Student: The target is an Hpt domain-containing protein from Ekhidna: MEKIDFTYLEVLSEDDDEFKNEFIATFEETYLSLVKKMREELEAGDMENLSKSAHQLKPSAKMIHLRCGDTLEELQYDPNKATKEIIEDINAQCEDALKQLKDWQAK

The starting design is a 66-residue minibinder: MKGLKKAFKAMREAAKAIEDPEALLEKAQSLIDEFLEKYEFTEEEIKILYYFMDFLYFRKKRRNAQ

Where do they meet?

Tutor: The binder's first helix lies against target Tyr8, Val11, Leu12 and Phe19, beside acidic Glu14 and Asp16. Its third helix covers a largely nonpolar surface including target Phe23, Pro59 and Met63. Every structure and binding effect described here is predicted by computation, not measured.

Student: Each candidate is compared with the parent, the best design so far. What happens with Ile48 to Val and Phe58 to Thr?

Tutor: They are predicted to weaken binding greatly. Both sit in the third helix. Valine keeps target Tyr8 but loses Met63. Phenylalanine rests against target His55, Gln56 and Pro59, whereas threonine only grazes Thr30 and Gln56. Either loss of nonpolar surface could be responsible.

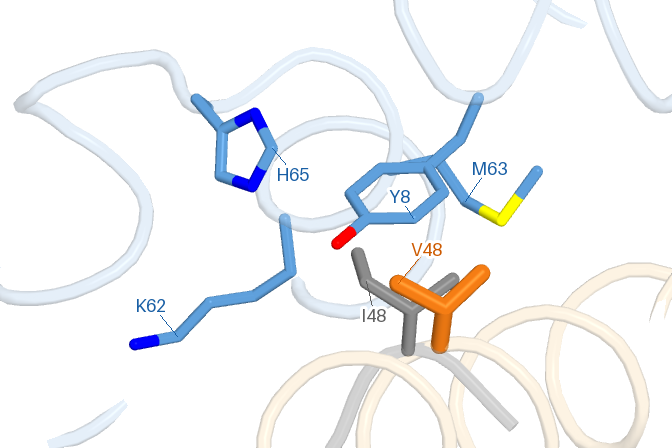
Ile48 to Val near target Tyr8 and Met63, with the old side chain gray, the new orange and target residues blue. These views use one predicted model apiece and draw its polar contacts as dashes; the text counts only contacts that most of the models share.

Student: What about Lys2 to Pro with Glu44 to Asp?

Tutor: This pair is predicted to be advantageous and becomes the parent. Binder position 2 has no lasting contact either way. In the third helix, Glu44 only brushes target Tyr8, while the shorter aspartate nestles against it and hydrogen-bonds to target Tyr8 and His65. That plausibly explains the gain, though neither mutation is isolated.

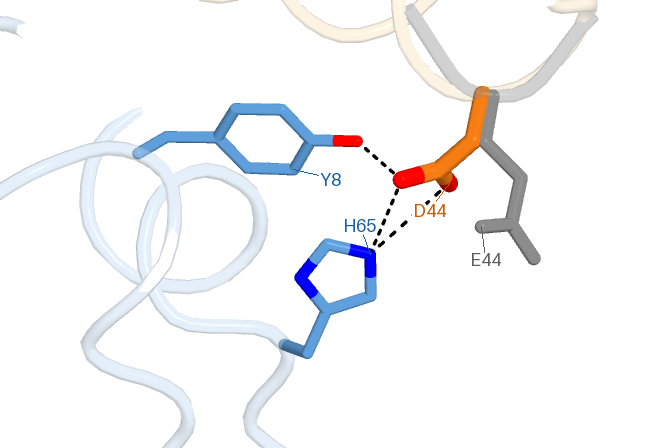
Glu44 to Asp beside target Tyr8 and His65.

Student: And Phe52 to Ile with Asp54 to Ile?

Tutor: Predicted binding is much weaker. In the middle of the third helix, Ile52 retains target Leu12 and Met63 but loses Phe19, a natural partner for an aromatic ring. Binder position 54 lets go of target Pro59, and the whole binder shifts.

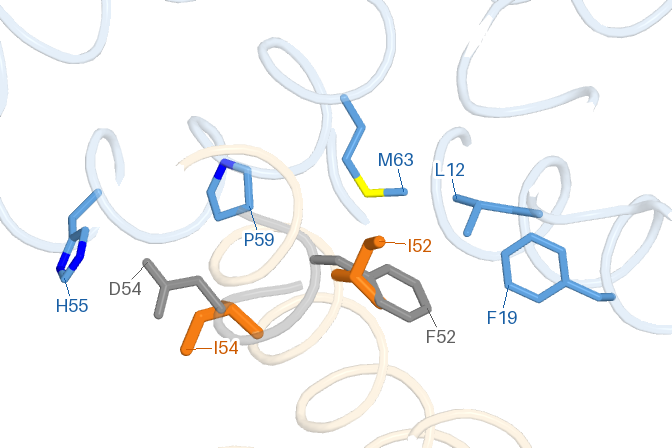
Phe52 to Ile and Asp54 to Ile among target Leu12, Phe19, Pro59 and Met63.

Student: What does Asp54 to Ile do alone?

Tutor: It is predicted to be severely damaging. Both side chains touch target Pro59, so their own contacts don't explain it. The cost may be indirect, since binder Phe58 loses target Pro59 and binder Phe8 loses target Tyr8.

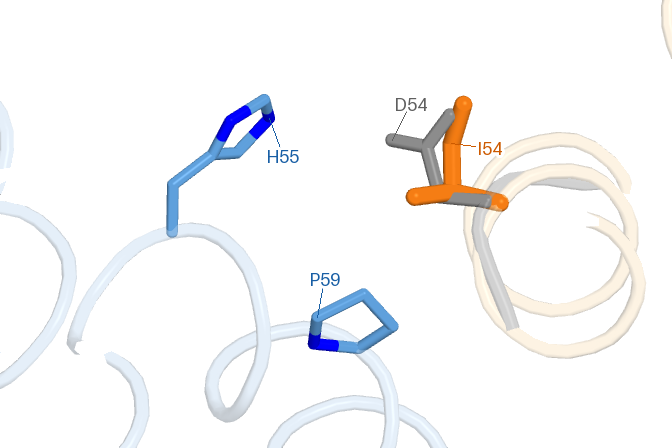
Asp54 to Ile beside target His55 and Pro59.

Student: How about Phe8 to His with Phe52 to Val?

Tutor: Binding is predicted to weaken. In the first helix, histidine gives up target Tyr8 and Val11 for Phe19 and a hydrogen bond to the Leu12 backbone. Valine loses target Leu12 and Phe19, keeping Met63. The new polar bond apparently cannot repay the lost hydrophobic cover.

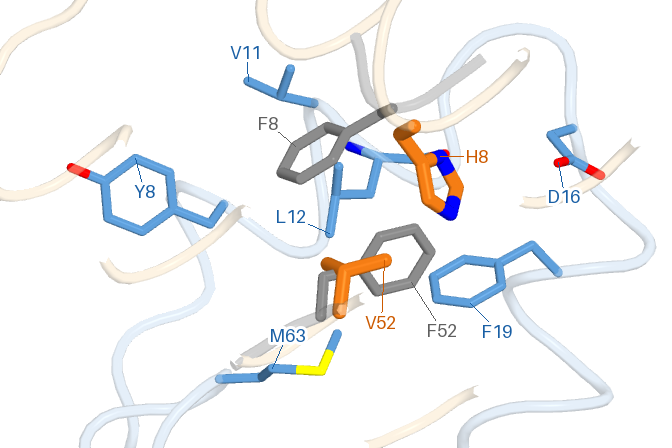
Phe8 to His and Phe52 to Val among target Tyr8, Val11, Leu12, Phe19 and Met63.

Student: And Asp44 to Phe with Gln66 to His?

Tutor: This candidate is predicted to be damaging. Phenylalanine lies against target Tyr8 and His65 but cannot supply aspartate's hydrogen bonds, which may be the cost. At the binder's tail, histidine also loses a faint contact with target Glu29.

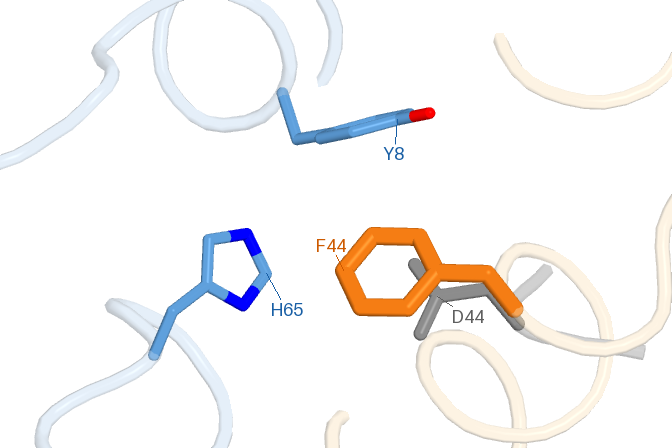
Asp44 to Phe beside target Tyr8 and His65.

Student: What comes of Ile48 to Met with Arg63 to Lys?

Tutor: They are predicted to strengthen binding, and both carry forward. Methionine keeps target Tyr8 and Met63 while releasing His65, and binder Phe55 now reaches target Met63. Binder position 63, late in the third helix, makes no stable contact before or after. Flexible methionine may let the helix settle better, but the credit cannot be divided.

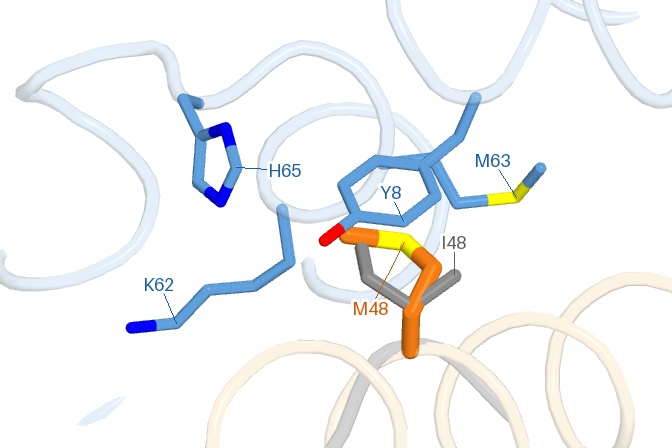
Ile48 to Met near target Tyr8, Met63 and His65.

Student: What about Asp54 to Ile with Phe55 to Ile?

Tutor: The prediction is weaker binding. Binder position 54 still touches target Pro59, but position 55 leaves target Phe23, Thr26 and Met63 for Pro59 and Ser60. Losing the ring may hurt, though Asp54 to Ile is already unfavorable alone in an earlier parent.

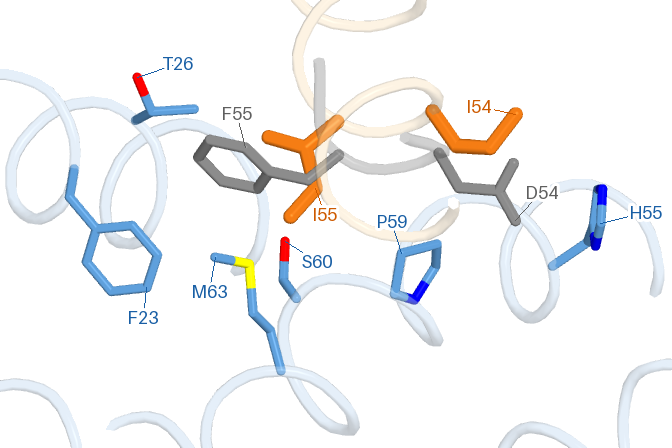
Asp54 to Ile and Phe55 to Ile among target Phe23, Thr26, Pro59, Ser60 and Met63.

Student: And Phe52 to Ala?

Tutor: That is predicted to weaken binding. Alanine's methyl group reaches target Met63 but not Leu12 or Phe19. As a lone mutation, it suggests that the ring's value lies in spanning this hydrophobic patch.

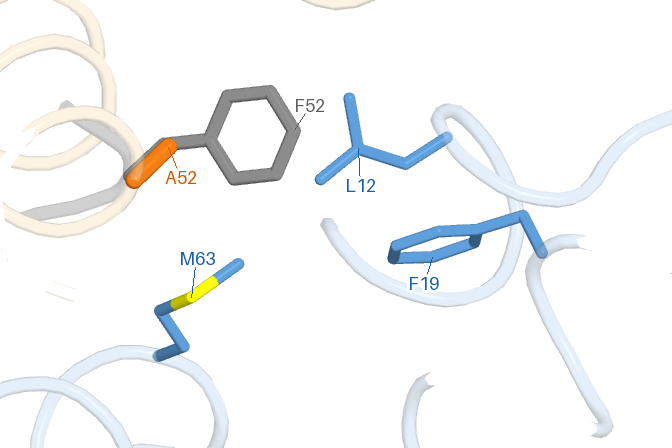
Phe52 to Ala facing target Leu12, Phe19 and Met63.

Student: How does Phe58 to Asn with Arg62 to Ser fare?

Tutor: It is predicted to be very damaging. Asparagine hydrogen-bonds to the backbone of target Gln56 but abandons His55 and Pro59. One helical turn along, serine loses arginine's contact with target Thr30. Smaller polar residues seem to leave this end poorly anchored.

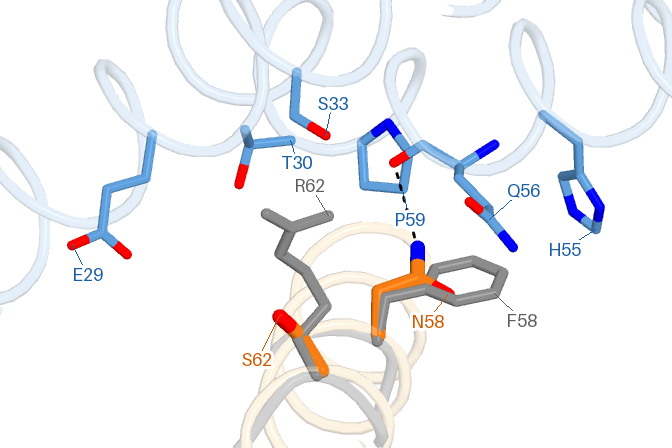
Phe58 to Asn and Arg62 to Ser near target Thr30, His55, Gln56 and Pro59.

Student: And Met48 to Leu with Phe58 to Thr?

Tutor: Predicted binding weakens sharply. Leucine preserves the contacts with target Tyr8 and Met63, while threonine loses target His55 and Pro59 and merely skims Gln56. Binder Phe8 and Asp44 also part from target Tyr8. The missing ring is the likelier cause, although leucine may contribute.

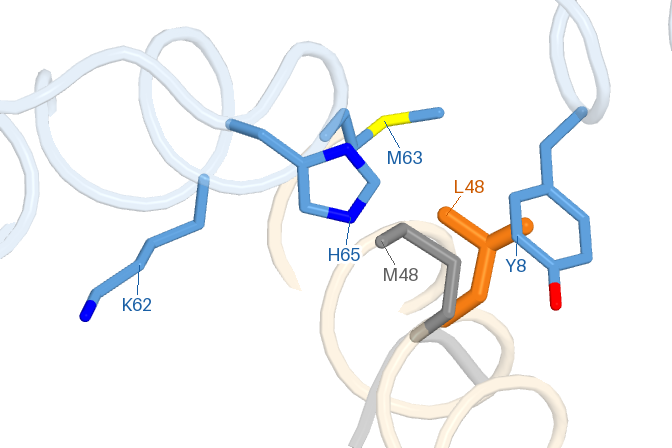
Met48 to Leu near target Tyr8 and Met63.

Student: What does Leu4 to Met do?

Tutor: It is predicted to be tolerated, with binding about unchanged, so the parent stays. Either side chain leans from the first helix onto target Tyr8, and their similar size and nonpolar character probably make them interchangeable.

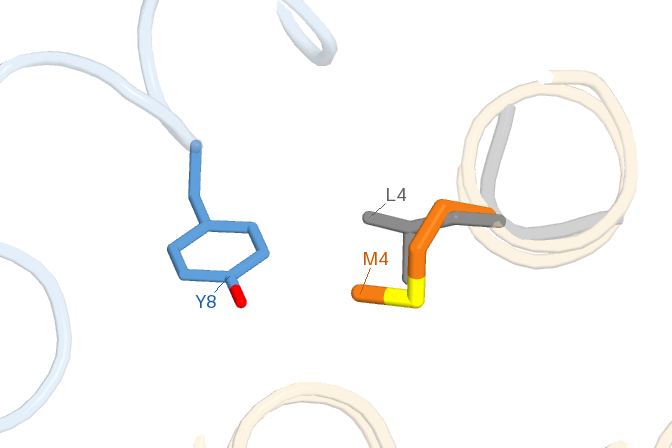
Leu4 to Met beside target Tyr8.

Student: How about Phe58 to Gln with Gln66 to His?

Tutor: Together they are predicted to weaken binding substantially. Binder Gln58 keeps target Gln56 but loses His55 and Pro59, whose rings offer good surfaces for an aromatic partner. The tail also loses the parent's hydrogen bond to target Glu29, so the blame may be shared.

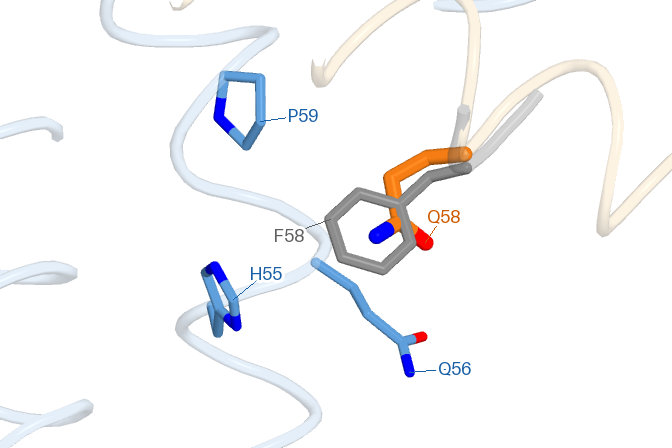
Phe58 to Gln facing target His55, Gln56 and Pro59.

Student: And Phe52 to Trp with Arg59 to Val?

Tutor: These are predicted to be damaging. Tryptophan, though larger, loses target Leu12 while keeping Phe19 and Met63. Farther along the third helix, valine still meets target Thr26 but cannot replace arginine's salt bridge to Glu22. Ring shape, lost charge or both could matter.

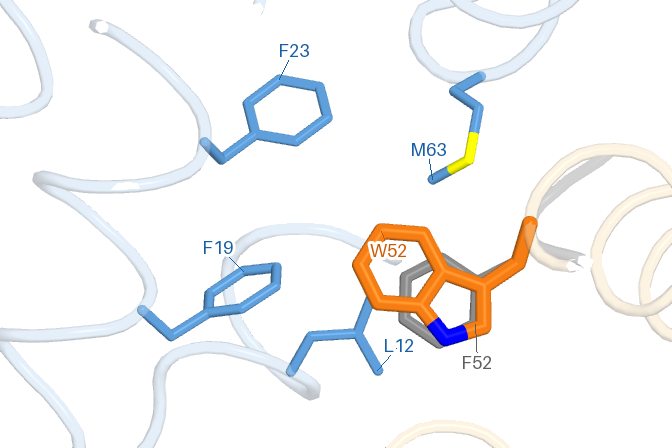
Phe52 to Trp among target Leu12, Phe19, Phe23 and Met63.

Student: What happens with Lys5 to Ile and Arg12 to Phe?

Tutor: Much weaker binding is predicted. Isoleucine still touches target Val11 and phenylalanine target Phe19, but the first helix forfeits its salt bridges to target Glu14, Asp15 and Asp16. Nonpolar side chains appear ill suited to this acidic loop.

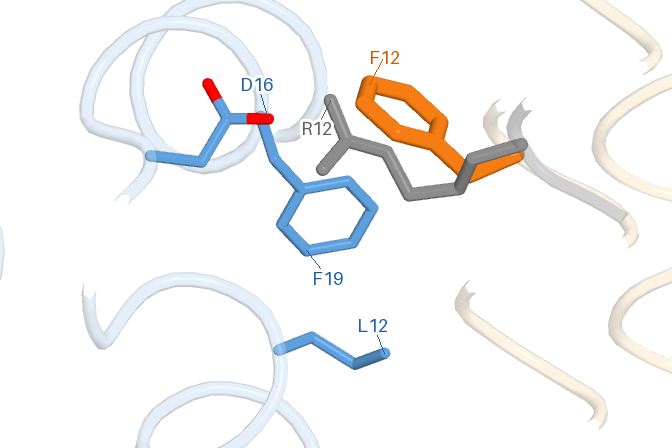
Arg12 to Phe near target Leu12, Asp16 and Phe19.

Student: How does Phe55 to Arg fare?

Tutor: It is predicted to be severely damaging. In the parent, this third-helix ring sits against target Phe23, Thr26 and Met63. With arginine, the binder cannot be placed reliably on the target, so its new contacts are unknown. A charged side chain probably fits poorly in this mostly nonpolar patch.

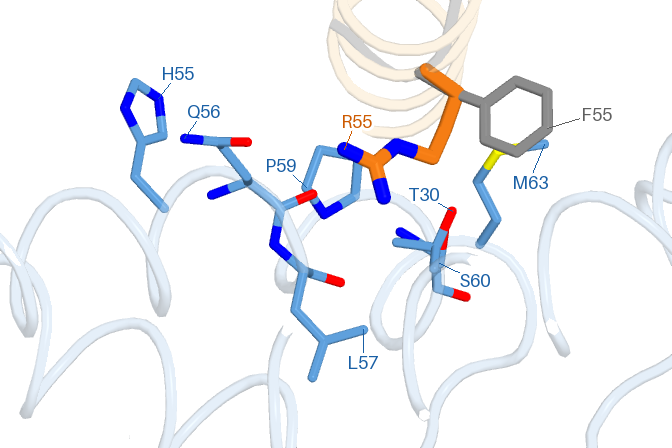
Phe55 to Arg, overlaid on the parent's pose, near target Thr30, Gln56, Pro59, Ser60 and Met63.

Student: And Arg12 to Lys?

Tutor: It is predicted to strengthen binding and gives the new parent. Lysine keeps the salt bridge to target Asp16 and the contacts with Leu12 and Phe19. It also hydrogen-bonds to the target's Leu12 backbone, as arginine does in the starting design but not in the outgoing parent. The shorter side chain may place its charge better.

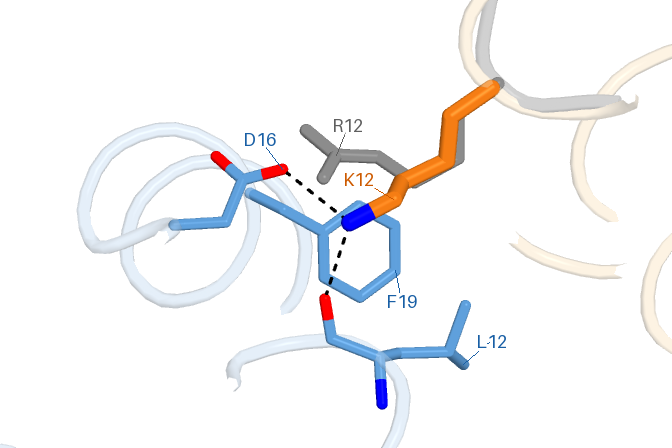
Arg12 to Lys near target Leu12, Asp16 and Phe19.

Student: What about Lys12 to Ile?

Tutor: That mutation is predicted to be damaging. Isoleucine keeps only target Phe19, losing Leu12 and the salt bridge to Asp16. Hydrophobic contact alone seems insufficient here.

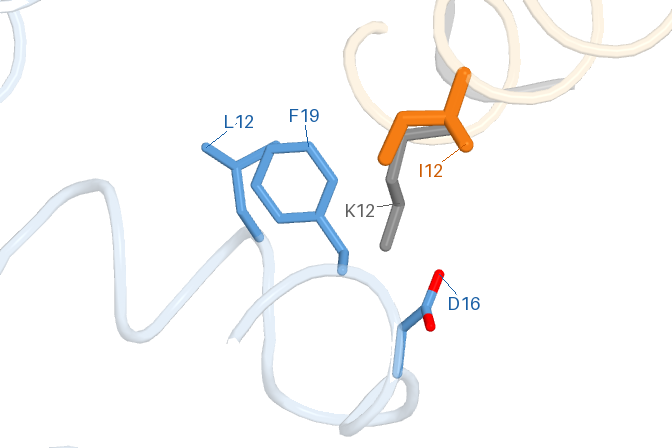
Lys12 to Ile near target Leu12, Asp16 and Phe19.

Student: Which design comes out best overall?

Tutor: The one carrying Lys2 to Pro, Arg12 to Lys, Glu44 to Asp, Ile48 to Met and Arg63 to Lys. It is predicted to bind far better than the start, with a confidently modelled interface: MPGLKKAFKAMKEAAKAIEDPEALLEKAQSLIDEFLEKYEFTEDEIKMLYYFMDFLYFRKKRKNAQ

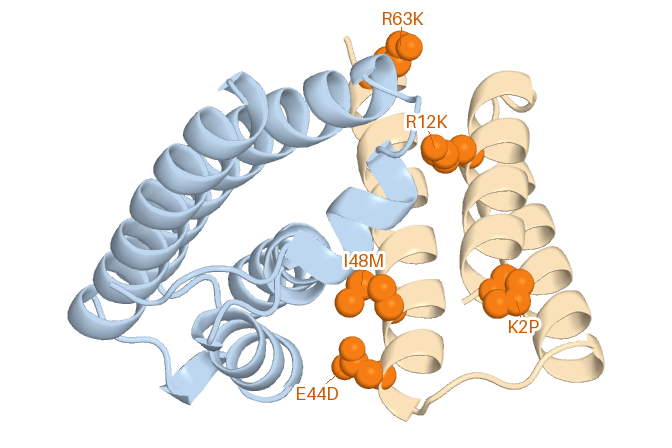
The whole complex, target pale blue and binder pale orange, with side chains that differ from the start as orange spheres.

Student: What does this target want from a binder?

Tutor: The predictions favor phenylalanines at binder positions 52, 55 and 58, covering target Leu12, Phe19, Phe23, Pro59 and Met63, though the case for Phe58 rests on paired mutations. Around target Tyr8, they favor binder Phe8, Met48 and hydrogen-bonding Asp44, with leucine or methionine at position 4. Target acids are best met by positive charge, especially binder Lys12, and probably Lys5 and Arg59. The predictions argue against shrinking the rings or making them polar, replacing those charges with nonpolar groups, and exchanging binder Asp54 for isoleucine.